# Design review: a minibinder against a MoaD/ThiS family protein

Target, a MoaD/ThiS family protein from Nitrososphaerota (possibly one domain of it): MRVSLRFIPGSAAKLLGFSSLEVLDLPDRSSYGSLVKLLDERFKASSGSSGESILDHFMLLIGGEPILKKLDQEIDPREEVKVIMLALGG

Starting design, an 89-residue minibinder: SEEKYIPISDETFEEIVEALEEFVASVKGTKEEISSFKEELLKFLRAYSKKQVKKLLKAIMKRIRKKKGLSEEKKKRALSLLDEIEKEI

Co-folded model of the target and the binder:
Amino acid sequence: MRVSLRFIPGSAAKLLGFSSLEVLDLPDRSSYGSLVKLLDERFKASSGSSGESILDHFMLLIGGEPILKKLDQEIDPREEVKVIMLALGG
Amino acid sequence: SEEKYIPISDETFEEIVEALEEFVASVKGTKEEISSFKEELLKFLRAYSKKQVKKLLKAIMKRIRKKKGLSEEKKKRALSLLDEIEKEI
């Protein structure tokens, strides 16, 4: 399945080595929790910090709802995931 | 003033306002849901200066008041949430 990520600002995507509008391939019927885990692994690889989560630095929204409320839900590939940076300088 | 927090371009500001408008407009009526949305929004806003936060909140409230297709009940709920956040910033 394919998941669309939109970074706000678009330049924040570079922190994960992504394009500002990135499309990820995930196993069919993946949950939003699986997406967060994948992003955590990529963030750890890029930042060198094992104690931090992507959710400490970004707010992820699906249809305006925070991803934290949807972790056990199957990803809807029609919904763009907005990835909003919490701190642009830090 | 203390402007050591994140500088925001006009384009990024509008993108953030749009995303946060959607976030606030999605709040459901349960007490637990409202509290959860408030906590998430406060976490986000603490990354910005008080001046930037006031500007963001004002822009979001203006959009909510004019938002077509949002019930008056949902508008009132969203505006109440934003007012509570303004008092805690």
């Amino acid at each position: 399945m394919r998941v669309s990520l939109r970074f706000i600002p678009g330049s924040a995507a570079k922190l994960l080595g992504f394009s500002s509008l990135e499309v990820l391939d995930l196993p069919d019927r993946s949950s939003y929790g699986s997406l967060v885990k994948l992003l955590d692994e990529r963030f750890k690889a890029s930042s060198g910090s094992s104690g931090e989560s992507i959710l400490d630095h970004f707010m992820l929204l699906i249809g305006g709802e925070p991803i934290l409320k949807k972790l056990d839900q199957e990803i809807d590939p029609r919904e763009e995931v907005k990835v909003i940076m919490l701190a642009l300088g830090g | 003033s203390e402007e050591k927090y994140i500088p925001i371009s006009d384009e990024t500001f509008e993108e953030i306002v749009e995303a946060l408008e959607e976030f606030v407009a999605s709040v459901k009526g349960t007490k637990e849901e409202i509290s959860s949305f408030k906590e998430e929004l406060l976490k986000f806003l603490r990354a910005y200066s008080k001046k930037q936060v006031k500007k963001l909140l004002k822009a979001i409230m203006k959009r909510i008041r004019k938002k077509k297709g949002l019930s008056e009940e949902k508008k009132k709920r969203a505006l109440s949430l934003l007012d509570e956040i303004e008092k805690e910033i």

The site spanned target strands (R6, I8, M59, L61, K82, I84, M85), neighbouring loops (P9, G63 to P66, L86) and a few helical residues, including K69 and A87. The binder's first helix ran from target P9 to the G64 loop, while its second faced target M59, P66, K69 and I84 to A87. Salt bridges linked binder E15, E22, K28 and E33 to target R6, K82, E65 and K69, respectively.

Every structure and effect here came from comparing computer-predicted complexes, and none was measured.

## 1. K28N

With K28N, the modelled interaction became weaker. Binder K28, in the loop after the first helix, had formed a salt bridge with target E65. Asparagine is shorter and uncharged, so losing that pairing was a plausible cause, although the variant could not be placed reliably enough to check. The starting design remained the running best.

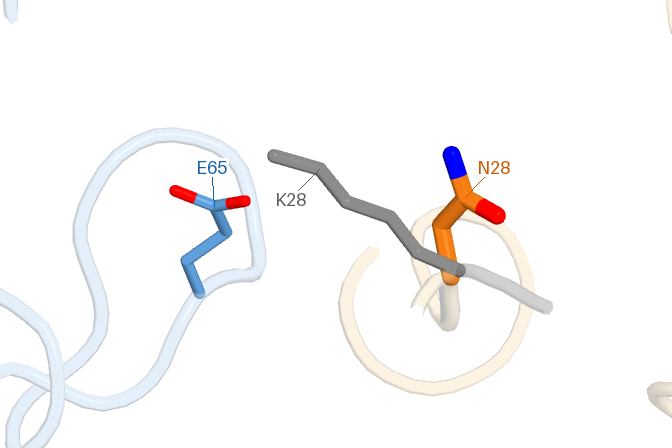
K28N near target E65, laid onto the earlier design's pose, with the old side chain gray, the new one orange and target residues blue. Only one of the repeated predictions is pictured each time, with dashes for its possible hydrogen bonds; the text counts only contacts that most of the models share.

## 2. F44I and R46A

Together, F44I and R46A strengthened the modelled interaction, and both were carried forward. In the binder's second helix, F44 had rested against target M59, I84 and L86; the smaller isoleucine kept M59 and I84. Binder R46 had no consistent partner, and alanine only grazed target A87. Elsewhere, binder I6 reached target P9, while binder A19 left target I84. A compact branched residue may have suited this hydrophobic patch, but neither substitution could be credited alone.

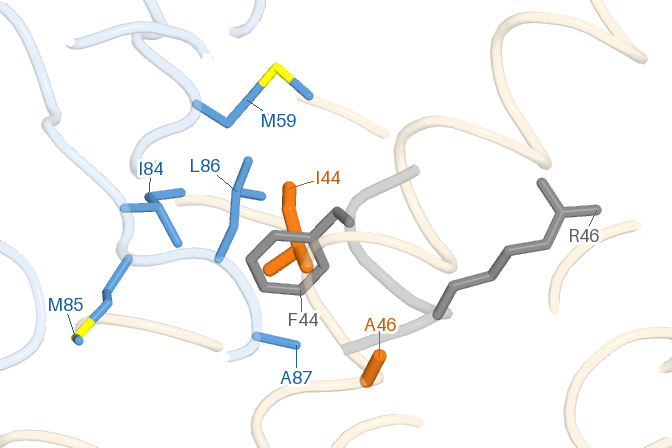
F44I and R46A beside target M59 and I84 to A87.

## 3. E22D

E22D left the modelled interaction essentially unchanged. Binder E22, on the first helix, had paired with target K82. Aspartate kept the charge but, being one carbon shorter, only brushed target G63, G64 and K82. The salt bridge therefore seemed to contribute little, and the running best kept its glutamate.

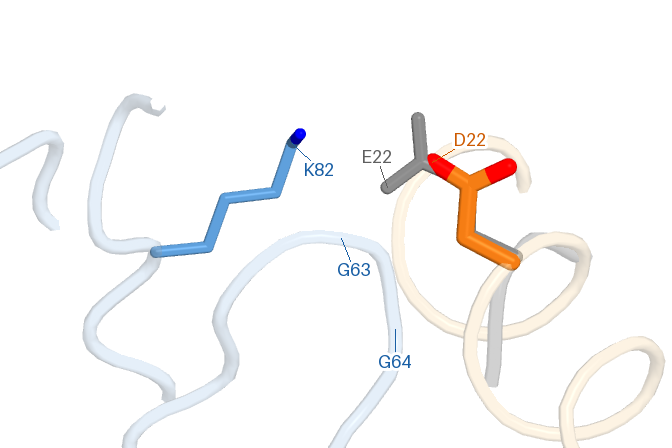
E22D with target G63, G64 and K82.

## 4. I16M

The modelled interaction grew stronger with I16M, which joined the running best. Both residues at this first-helix position lay against target I8, so the contacts did not explain the gain. Methionine is longer and more flexible than isoleucine and may have fitted the nonpolar strand surface more closely.

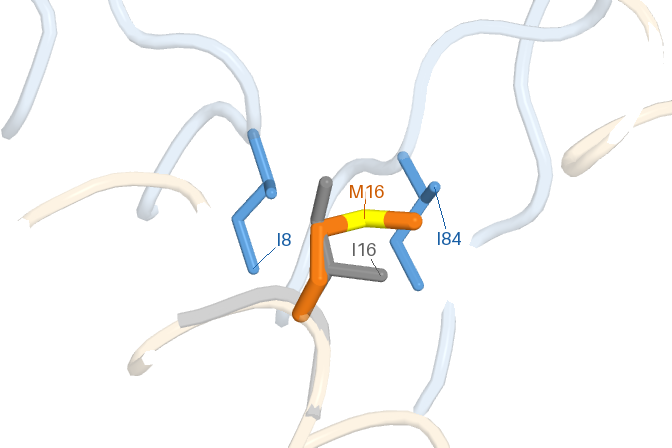
I16M next to target I8 and I84.

## 5. E40F and I44R

Combining E40F with I44R made the modelled interaction much weaker. Binder position 40, in the second helix, touched target M59 with either residue. Binder I44 had by now been contacting target M59, I84 and L86; arginine kept only L86 and hydrogen-bonded to the backbone of target D56. The binder shifted, separating its I6, M16 and A19 from target M85, I8 and K82. A charge in the hydrophobic patch was the likelier cause, though the pair left that unproven. Neither substitution was kept.

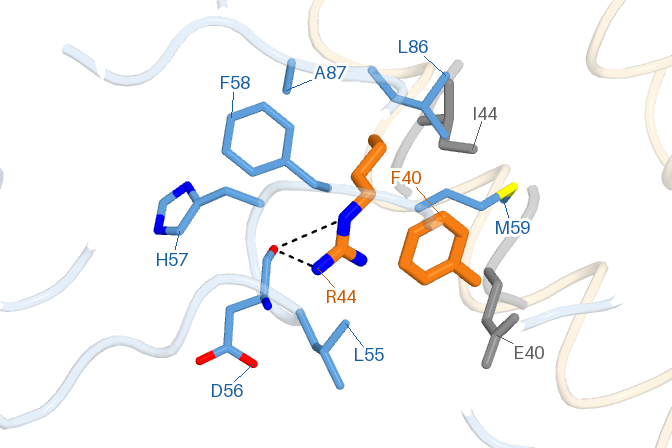
E40F and I44R near target D56, M59 and L86, with the old binder laid onto the new pose.

## 6. F23W and I44D

F23W with I44D sharply weakened the modelled interaction, and the pair was dropped. Binder F23, on the first helix, had nestled among target M59, L61 and P66, with binder I44 covering the adjoining hydrophobic surface. The variant had no dependable binding arrangement. Tryptophan may have been too bulky, aspartate may have been costly to bury, or both.

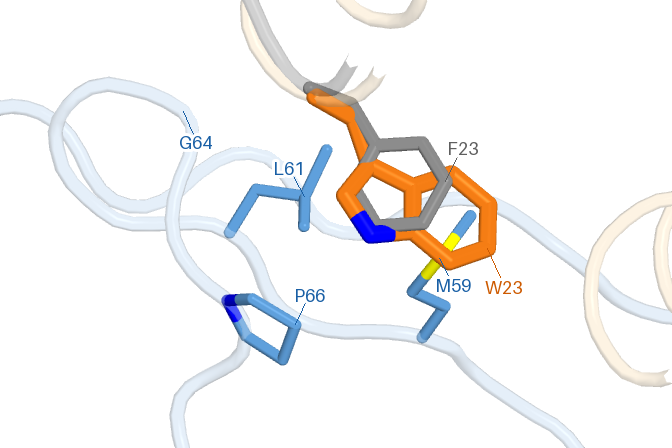
F23W among target M59, L61, G64 and P66.

## 7. I6Y and E22T

After I6Y and E22T, the modelled interaction was about as strong as before, so the running best stood. Tyrosine in the binder's N-terminal loop met target M85 just as isoleucine had. Binder T22 gave up the salt bridge to target K82 and leaned on target G64. Unless the two effects cancelled, this was further evidence that the bridge was dispensable.

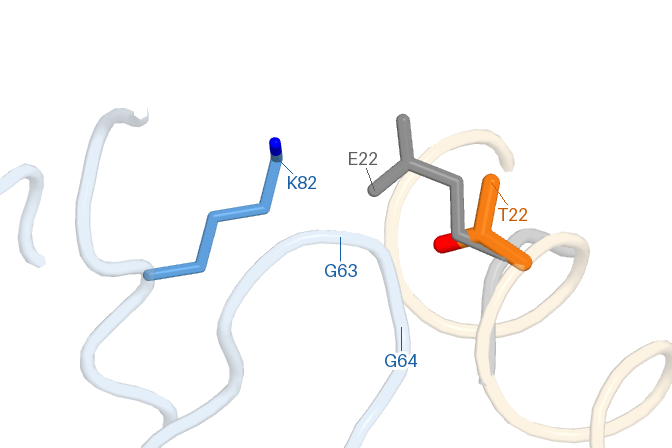
E22T beside target G63, G64 and K82.

## 8. F23G and K43F

A weaker modelled interaction followed F23G and K43F, and neither was retained. Glycine removed the binder's ring from target M59, L61 and P66, leaving only a faint touch on G64. Binder position 43, in the second helix, kept its hydrogen bond to target A87, which joined the two backbones and needed no particular side chain. New contacts from binder E22 to target G63 and G64, and a backbone hydrogen bond between binder K28 and target K69, did not compensate. The missing ring was the more probable cause.

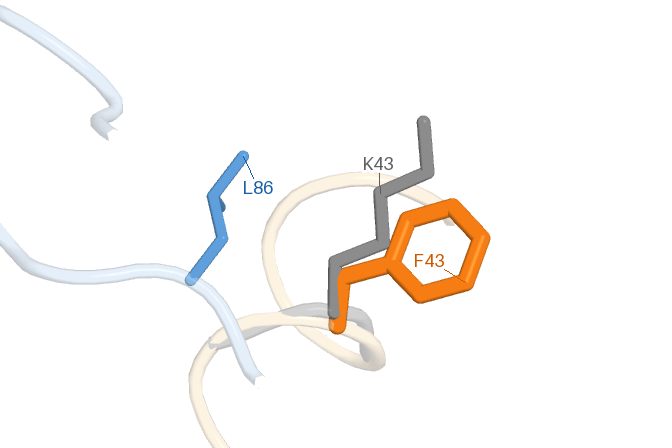
K43F next to target L86.

## 9. F23D

F23D on its own left the modelled interaction far weaker and was not kept. No trustworthy placement emerged for the variant. The substitution exchanged the ring that had covered target M59, L61 and P66 for a small carboxylate, which presumably both lost hydrophobic contact and resisted being shielded from water.

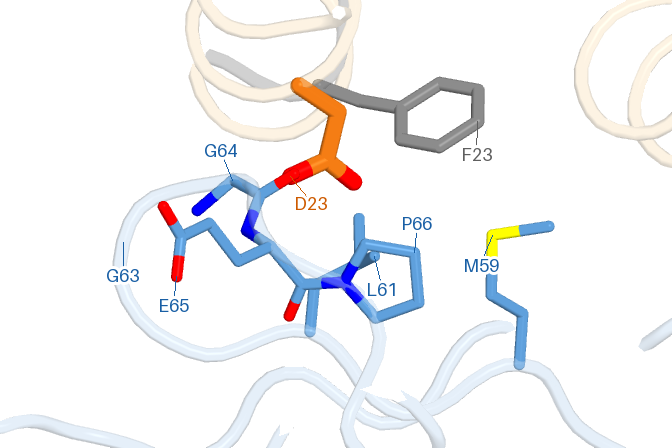
F23D near target M59, L61 and G63 to P66, laid onto the earlier design's pose.

## 10. E22K

The modelled interaction weakened greatly with E22K, so glutamate stayed. Lysine lost the salt bridge to target K82 and scarcely reached G64, and binder I6 came away from target M85. Because aspartate and threonine had lost the bridge without apparent cost, the likelier problem was a positive charge close to the target's own lysine.

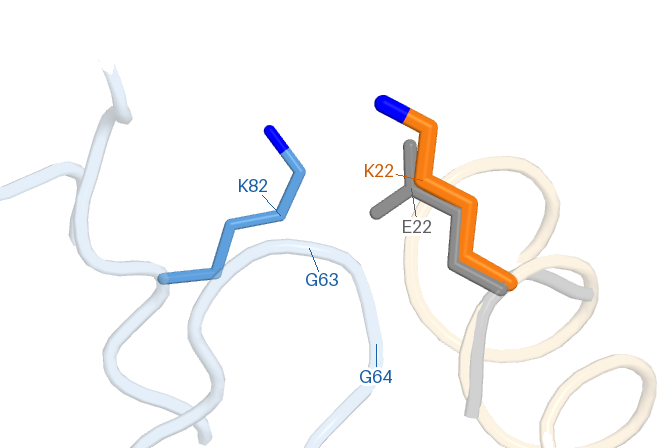
E22K with target G63, G64 and K82.

## 11. E15L and L20R

E15L and L20R, both in the first helix, gave a much weaker modelled interaction and were set aside. Binder E15 had paired with target R6 and lain against I8, while binder L20 had only skimmed target I84. The variant's position on the target was uncertain. Leucine could not form the salt bridge, and arginine brought a charge toward a nonpolar surface, but this variant could not separate the two.

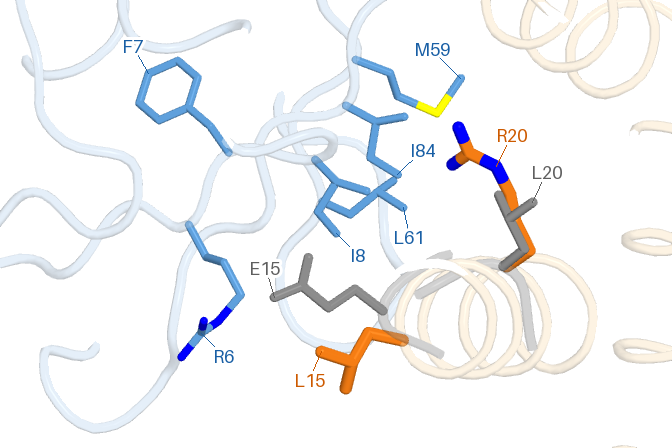
E15L and L20R near target R6, I8, L61 and I84, laid onto the earlier design's pose.

## 12. S26T

S26T made the modelled interaction stronger and became part of the running best. Binder S26, late in the first helix, had hydrogen-bonded to the backbone of target G64. Threonine preserved that bond and also pressed against the glycine. With no side chain there, the target's backbone was probably accessible enough to accommodate the extra methyl group.

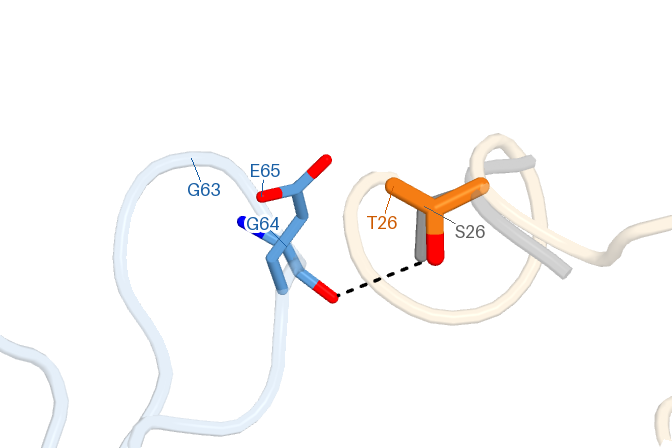
S26T against target G63, G64 and E65.

## 13. A47V

A47V made no appreciable difference to the modelled interaction and was not adopted. Binder A47, in the second helix, had touched target A87, and valine extended this to M85 and L86. The wider contact brought no gain, perhaps because it was offset by valine's poorer fit to a helical backbone.

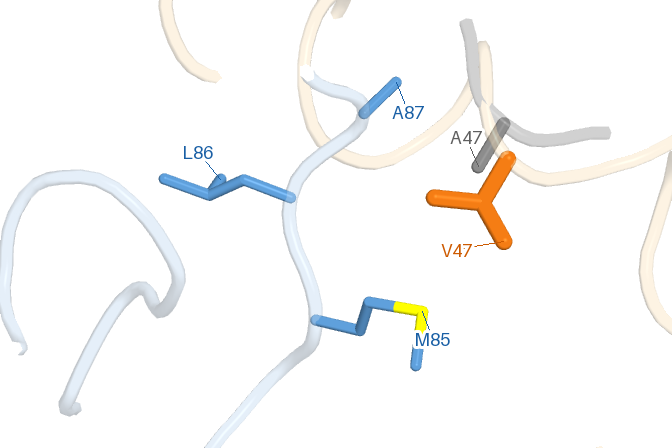
A47V beside target M85, L86 and A87.

## 14. I44R

Introduced alone, I44R made the modelled interaction far weaker, and isoleucine was retained. Binder I44 had sat against target M59 and I84. Arginine left I84, lay along target M59 and L86 to L88, and hydrogen-bonded to the backbones of target L55, F58 and L86. The binder moved, breaking the contacts of its I6, E15 and M16 with target M85, R6 and I8. Satisfying the charged group apparently came at the expense of the first helix, and this substitution could have accounted for variant 5 as well.

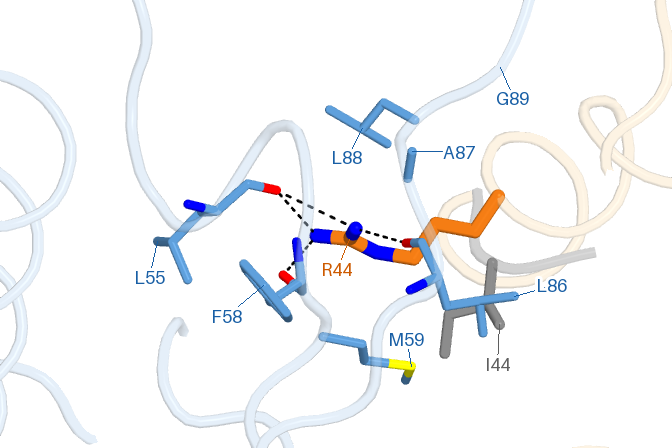
I44R near target L55, F58, M59 and L86 to L88, with the old binder laid onto the new pose.

## 15. E22Y and I44F

Pairing E22Y with I44F weakened the modelled interaction severely, and the running best was unchanged. The variant could not be positioned with confidence. Tyrosine replaced the binder's partner for target K82 with a bulky ring, while phenylalanine enlarged the residue facing target M59 and I84. Since the starting design had accommodated F44, suspicion fell more on tyrosine, although other positions had changed in the meantime.

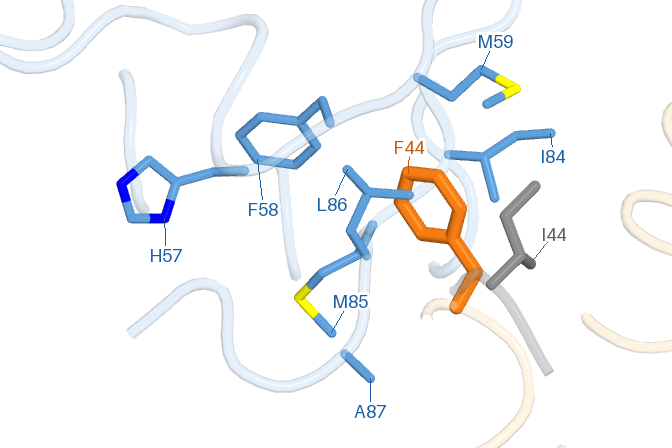
I44F near target M59 and I84 to A87, laid onto the earlier design's pose.

## 16. F23L

With F23L, the modelled interaction was much weaker, and phenylalanine stayed. The prediction did not settle on a reliable complex. Leucine is also nonpolar, so hydrophobicity alone seemed insufficient: spanning target M59, L61 and P66 probably required the reach and flat face of the ring.

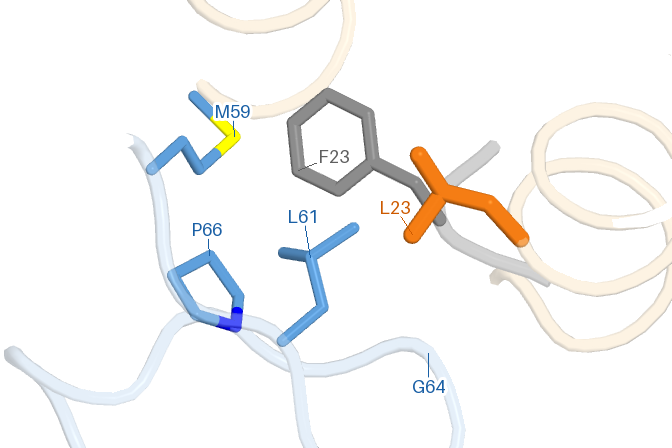
F23L among target M59, L61, G64 and P66.

## 17. T12D and E15L

T12D and E15L together yielded a stronger modelled interaction, and both entered the running best. Near the start of the first helix, binder D12 kept threonine's contact with target P9 and added a hydrogen bond to the backbone of G10, where an amide could donate to the carboxylate. Binder L15 traded the salt bridge with target R6 for nonpolar contact with it and still touched I8. Either substitution could have driven the gain. Leucine's acceptance here also pointed to L20R as the likelier problem in variant 11.

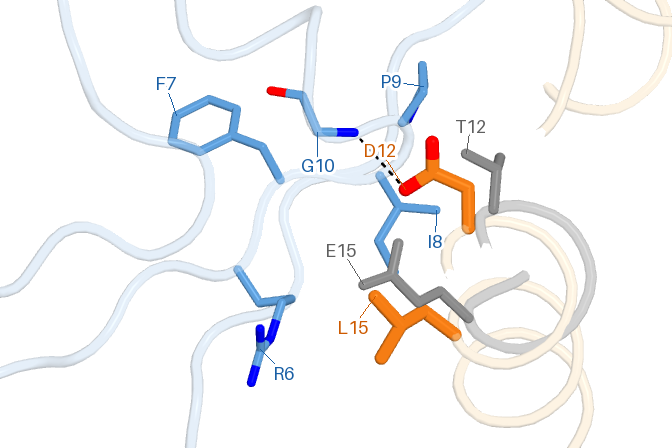
T12D and E15L along target R6 to G10.

## 18. E40Y

E40Y strengthened the modelled interaction and was kept. Both glutamate and tyrosine contacted target M59, but an aromatic ring probably made a better partner for methionine than an acidic side chain did. Binder E33 also regained its salt bridge with target K69, which may have contributed.

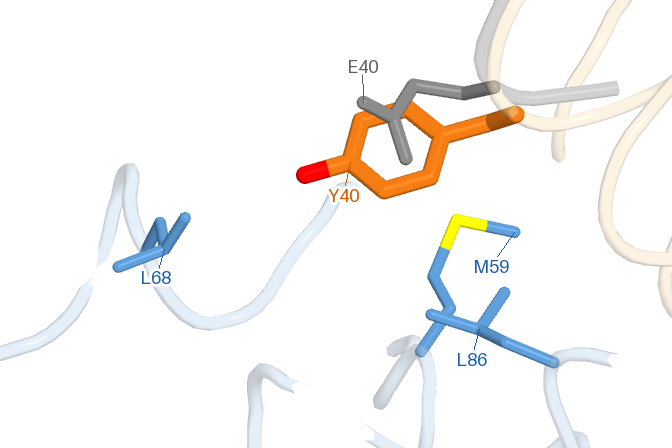
E40Y beside target M59, L68 and L86.

## The final design

Variant 18 was the best overall, with a confidently predicted interface and a modelled interaction far stronger than at the start. It carried T12D, E15L, I16M, S26T, E40Y, F44I and R46A.

Final sequence: SEEKYIPISDEDFELMVEALEEFVATVKGTKEEISSFKEYLLKILAAYSKKQVKKLLKAIMKRIRKKKGLSEEKKKRALSLLDEIEKEI

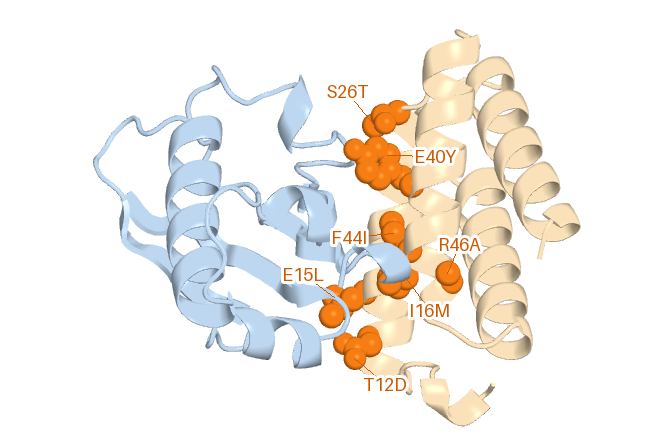
The final complex, with the target pale blue, the binder pale orange and side chains that differ from the start as orange spheres.

## What the predictions favor for this target

The predictions favored a hydrophobic centre carried by binder positions 23 and 44. Phenylalanine at 23 covered target M59, L61 and P66, and every variant that replaced it fared worse, even with leucine. Position 44 suited an uncharged, nonpolar residue, with isoleucine finally meeting target I84 and L86. Binder Y40 against target M59 and binder M16 against target I8 and I84 extended this surface.

At the edges, the models favored polar groups able to reach the target backbone: binder T26 at target G64 and, in combination with L15, binder D12 at target G10. Binder K43 also bonded to target A87 through its main chain. Salt bridges varied in value. Those to target R6 and K82 appeared expendable, whereas replacing binder K28 weakened the starting design's modelled interaction, though its bridge was absent from the final interface.

The predictions argued against charge at binder positions 23 and 44, a smaller residue at 23, and lysine at 22 near target K82. Arginine at 20, tyrosine at 22 and tryptophan at 23 also warranted caution, although each was seen only alongside another substitution.